Researcher: What are the sequences, and how does the starting design sit?

The target, the peptidoglycan transglycosylase RlpA from Pseudomonadota: MHWTGWLASGLALTCGIASADAATQGPKRFSGIAAFYDTNYAGRTASGERYDPNKFTAAHRTLPFGTRLRVVDTRTKRSVVVVINDRGPFTKGRVIDLSLAAAKALRMTTRGLIKVTAIEQPAAFTTAAKPQAR

The starting design, an 83-residue minibinder: MSFKELVEELKKATLEDIKKEPKKYGKLFKEIGEALKGDDDADREYHQKSFTFKQYVKKGDDKEAEDVKKELKDFLERALAAQ

Modeller: The binder's fourth helix lies across several target loops and the neighbouring strands, with help from its fifth helix. All structures and binding effects here are computed predictions, not measurements.

Researcher: Would mutating binder Gln48 to Tyr and Tyr56 to Leu help or hurt?

Modeller: Hurt, badly, in the prediction. Both lie in the fourth helix, where Gln48 hydrogen-bonds to the backbone of target Arg87 and Tyr56 rests on target Leu113. The variant cannot be placed reliably, and neither mutation can be blamed alone.

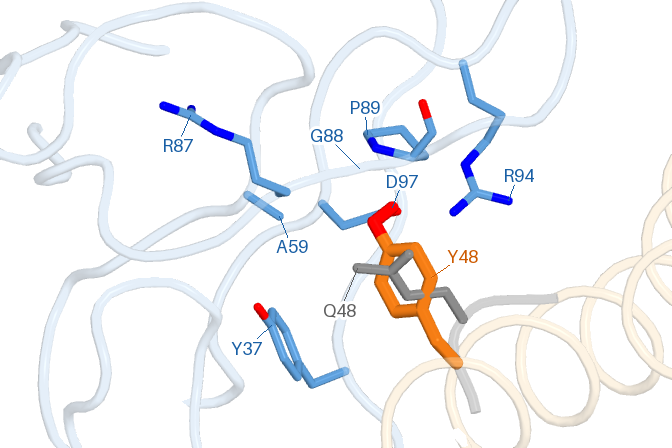
Gln48 to Tyr near target Arg87, Gly88 and Pro89, with the old side chain gray, the new one orange and target residues blue. Only one of the repeated predictions is pictured each time, with dashes for its possible hydrogen bonds; the description keeps to bonds found in a majority of the models.

Researcher: Does the Lys49 to Arg variant bind less well than the starting design?

Modeller: Yes, it is predicted to. Lys49 hydrogen-bonds to target Thr91 and the Phe90 backbone, whereas arginine only leans on Phe90. Keeping the positive charge does not appear to make up for those bonds.

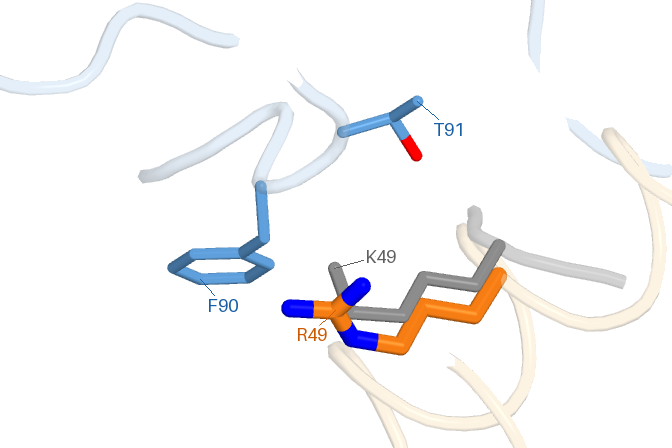
Lys49 to Arg beside target Phe90 and Thr91.

Researcher: Does Phe51 to Gln gain or lose affinity?

Modeller: It loses predicted affinity. The ring lies against target Phe36 and Asp38, while glutamine reaches only Asp38. A polar amide is probably a poor substitute for aromatic packing.

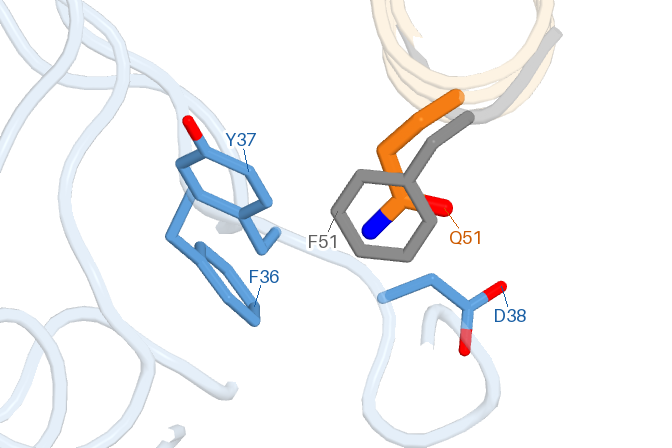
Phe51 to Gln beside target Phe36 and Asp38.

Researcher: If Lys49 to Tyr were the only difference, would binding remain the same?

Modeller: No, it is expected to decrease. Tyrosine touches target Phe90 and Thr91 but lacks lysine's hydrogen bonds. As with arginine, contact alone seems insufficient.

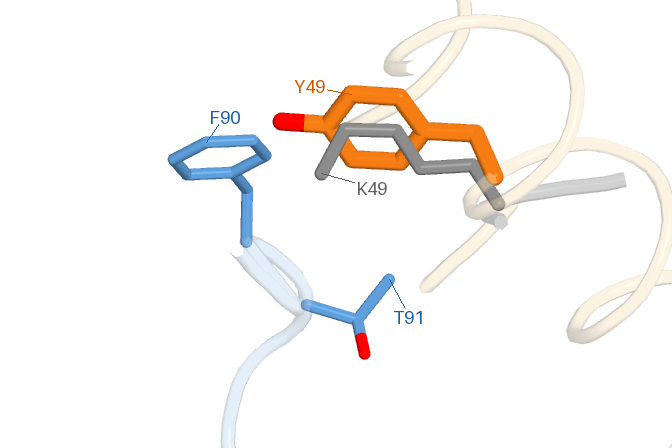
Lys49 to Tyr beside target Phe90 and Thr91.

Researcher: Lys59 to Arg: keep or toss?

Modeller: Keep; predicted binding improves, making this the working design. Arginine preserves lysine's contact with target Leu113 and adds a hydrogen bond to its backbone, plausibly through its longer reach.

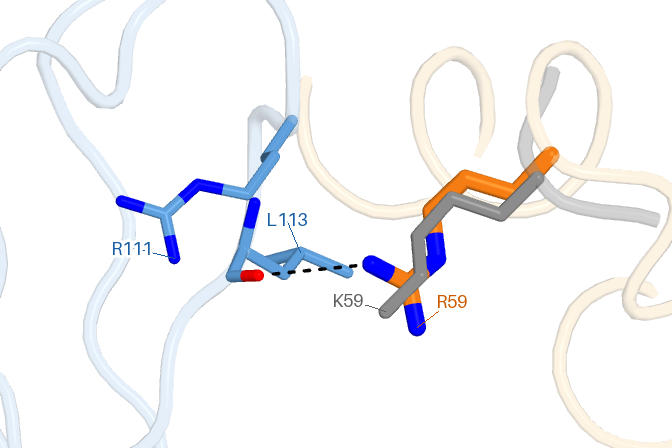
Lys59 to Arg near target Arg111 and Leu113.

Researcher: Will the target be bound less tightly after Asp41 to Ile?

Modeller: Yes, far less tightly in the model. Neither side chain touches the target consistently. Binder Lys54 loses a salt bridge to target Asp38, so the effect may be indirect.

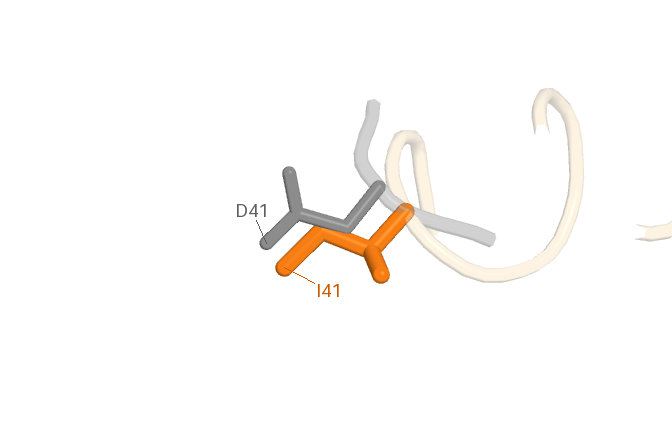
Asp41 to Ile, with no target residue close enough to draw.

Researcher: Would Asp40 to Pro help or hurt?

Modeller: It is predicted to hurt. Aspartate only grazes target Arg44, and proline makes no lasting contact. Losing a negative charge near arginine, or constraining the helix backbone, could be responsible.

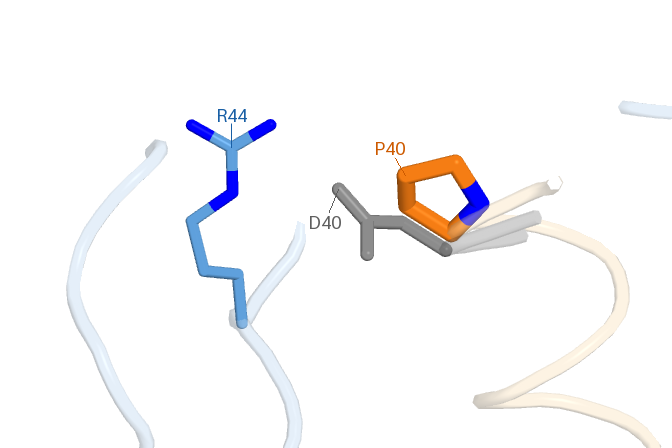
Asp40 to Pro near target Arg44.

Researcher: Does a variant with His47 to Met and Lys49 to His bind less well than the working design?

Modeller: No, it is modelled to bind better, and both mutations carry forward. His47 touched target Tyr41; flexible methionine also reaches Tyr37 and Asp38. His49 gives up lysine's bond to the target Phe90 backbone, but nestles against Phe90 and Thr91 and hydrogen-bonds to the latter. Binder Glu45, Gln48 and Glu71 also gain contacts along that loop, though the Lys54 salt bridge goes. The credit belongs to the pair.

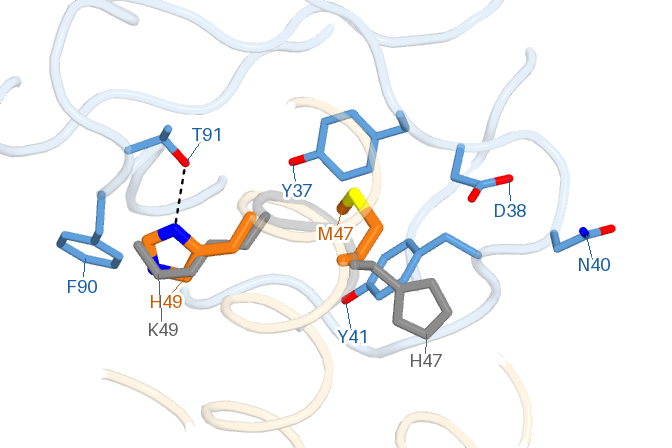
His47 to Met and Lys49 to His, with target Tyr37, Asp38, Tyr41, Phe90 and Thr91.

Researcher: On this new working design, does Asp41 to Ile gain or lose affinity?

Modeller: It again loses much predicted affinity. Neither residue engages the target, and this time no other contact disappears, so the interface offers no explanation. Aspartate may support the binder's own structure.

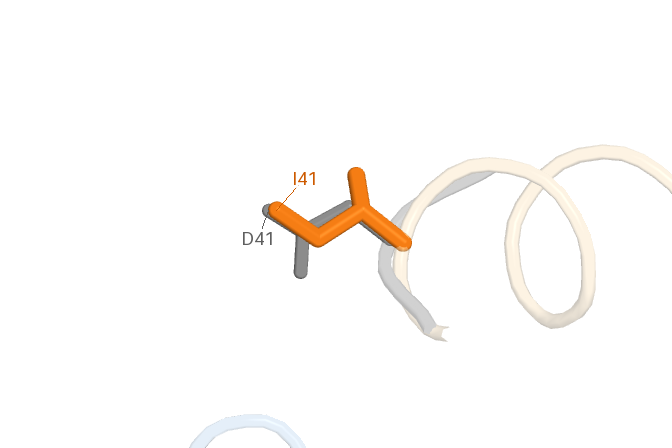
Asp41 to Ile in the updated design, with no target residue near enough to show.

Researcher: With Thr52 to Tyr alone, would binding remain the same?

Modeller: No, computed binding decreases. Threonine touches target Thr91 and hydrogen-bonds to Arg94. Tyrosine spreads further, bonding instead to target Asp97 and the Ala35 backbone. However, binder Gln48 and Arg59 lose hydrogen bonds to target Thr91 and Leu113, suggesting that the bulky ring shifts the helix.

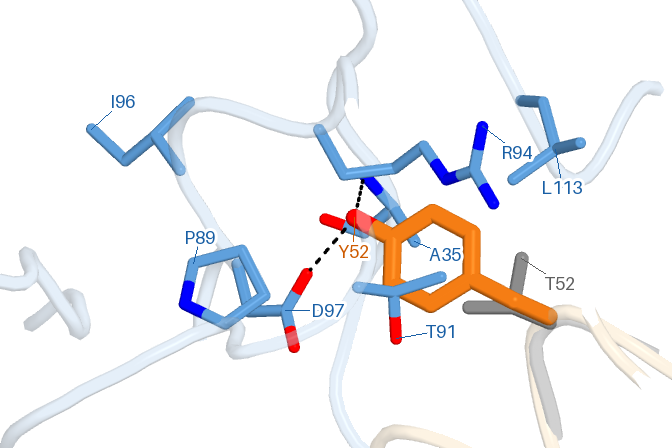
Thr52 to Tyr among target Ala35, Thr91, Arg94 and Asp97.

Researcher: Glu71 to Arg: keep or toss?

Modeller: Toss; predicted binding worsens sharply. From the fifth helix, Glu71 contacts target Thr91 and Lys92 and bonds to the Lys92 backbone. With arginine, no dependable arrangement emerges, perhaps because its positive charge faces that lysine.

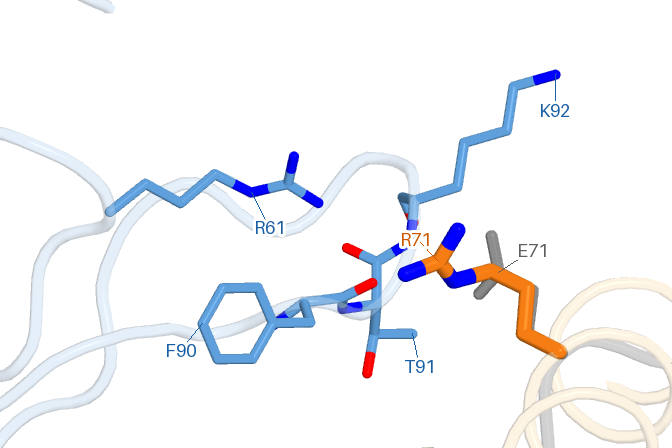
Glu71 to Arg, overlaid on the earlier design's pose, near target Thr91 and Lys92.

Researcher: Will the target be bound less tightly after His49 to Ile and Phe51 to Met?

Modeller: Yes, much less tightly, by prediction. Isoleucine still touches target Thr91 but loses histidine's hydrogen bond and its contact with Phe90. Methionine keeps the ring's partners, target Phe36 and Asp38. Binder Gln48, Thr52 and Val68 also lose contacts with target Thr91. A looser grip on that loop is a plausible cause, though the mutations cannot be separated.

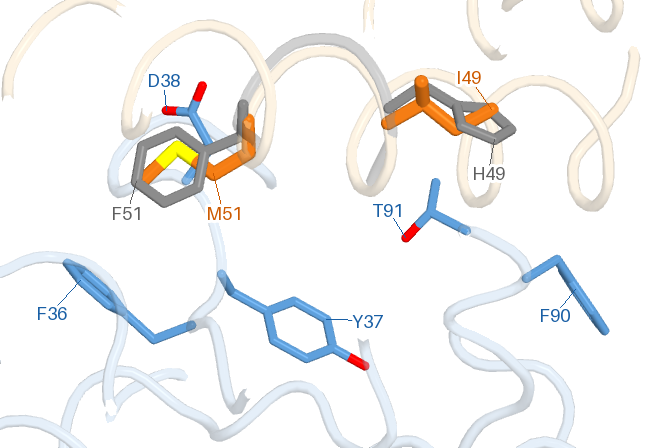
His49 to Ile and Phe51 to Met, with target Phe36, Asp38, Phe90 and Thr91.

Researcher: Would Asp43 to Tyr help or hurt?

Modeller: Help, according to the model, and it joins the working design. Aspartate only brushes target Tyr41 and Gly43. Tyrosine settles against both and hydrogen-bonds to the Ala42 backbone, apparently filling underused space. Binder Tyr56 and Lys58 gain bonds to target Arg94 and Thr110, while Met47 and Gln48 each give up a contact.

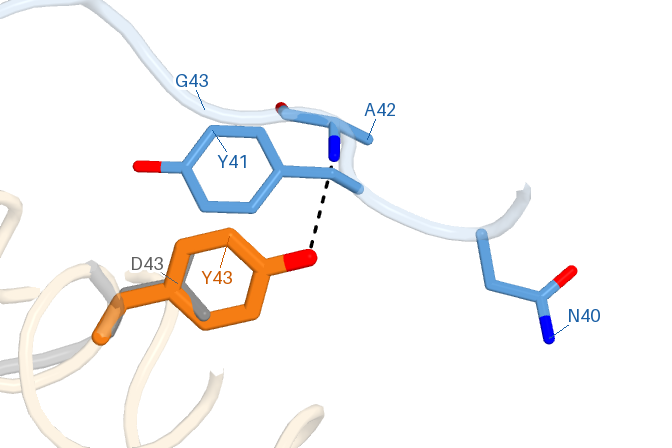
Asp43 to Tyr beside target Tyr41, Ala42 and Gly43.

Researcher: Does the Tyr56 to Lys variant bind less well?

Modeller: Yes, far less well in the prediction. Tyrosine lies against target Arg94 and Leu113 and hydrogen-bonds to Arg94. Lysine retains only Leu113, and its charge may be unwelcome beside that arginine.

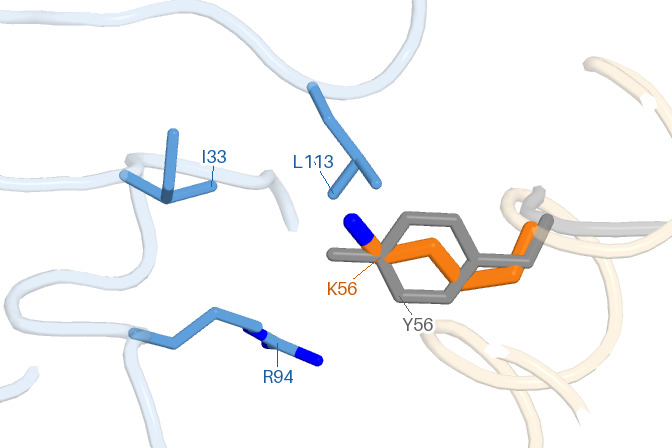
Tyr56 to Lys near target Arg94 and Leu113.

Researcher: Does Gln48 to Asn gain or lose affinity?

Modeller: It loses predicted affinity heavily. Glutamine rests on target Pro89 and bonds to the backbone of Arg87 and Phe90. The variant's placement is uncertain; asparagine has the same amide but may be too short to reach.

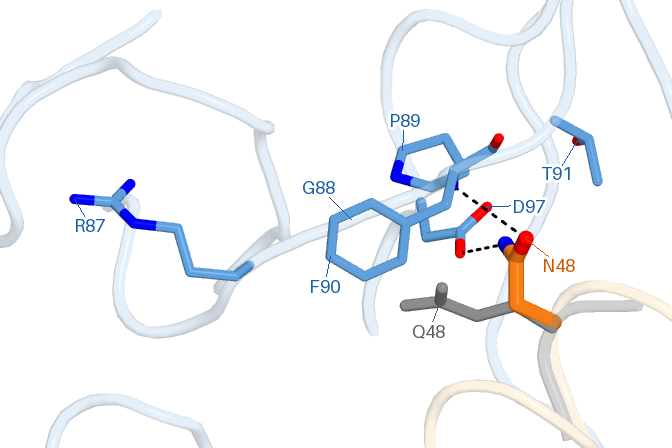
Gln48 to Asn beside target Arg87, Pro89 and Phe90.

Researcher: With Tyr46 to His and Gln55 to Leu, would binding remain the same?

Modeller: No, a large decrease is expected. Position 46 stays clear of the target either way, and leucine touches target Gly112 and Leu113 just as glutamine does. Elsewhere, binder Tyr43 and Gln48 lose backbone bonds to target Ala42 and Phe90. That may explain the drop, but either mutation could be responsible.

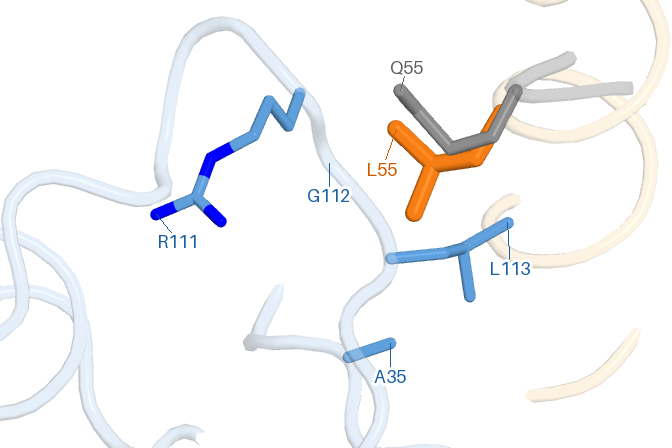
Gln55 to Leu near target Gly112 and Leu113.

Researcher: Which design is best overall?

Modeller: The one combining Asp43 to Tyr, His47 to Met, Lys49 to His and Lys59 to Arg. It is predicted to bind far better than the start, with a confidently modelled interface, although Arg59's contact with target Leu113 does not persist there.

Its sequence: MSFKELVEELKKATLEDIKKEPKKYGKLFKEIGEALKGDDDAYREYMQHSFTFKQYVKRGDDKEAEDVKKELKDFLERALAAQ

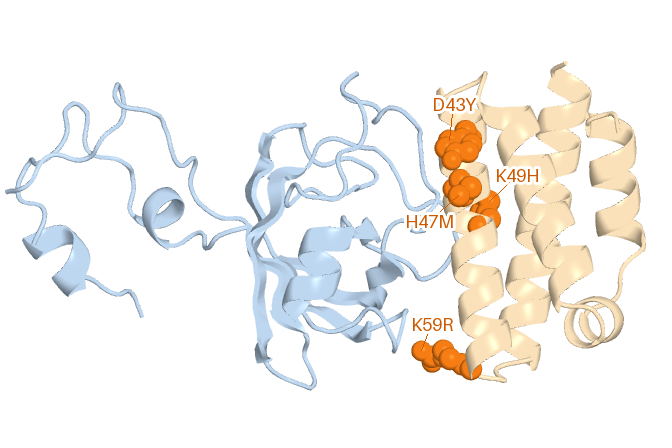
The final complex, with the target pale blue, the binder pale orange and side chains that differ from the start as orange spheres.

Researcher: What does this target want from a binder?

Modeller: The predictions favor a close, hydrogen-bonded fit along the target's Arg87 to Lys92 loop. On the binder, that means a long amide at 48, a side chain at 49 that bonds to target Thr91, as histidine does, compact threonine at 52 and glutamate at 71.

Around that centre, they favor binder Phe51 against target Phe36, Tyr56 against target Arg94, and Tyr43 against target Tyr41, alongside Met47, which was only tested with His49. Arginine is preferred to lysine at 59, and binder Arg44 and Lys54 form salt bridges with target Asp86 and Asp38.

The binder changes to avoid are shortening 48, enlarging 52, making 51 polar, and putting positive charge at 56 or 71. Proline at 40 and isoleucine at 41 are also disfavored, despite little or no direct contact.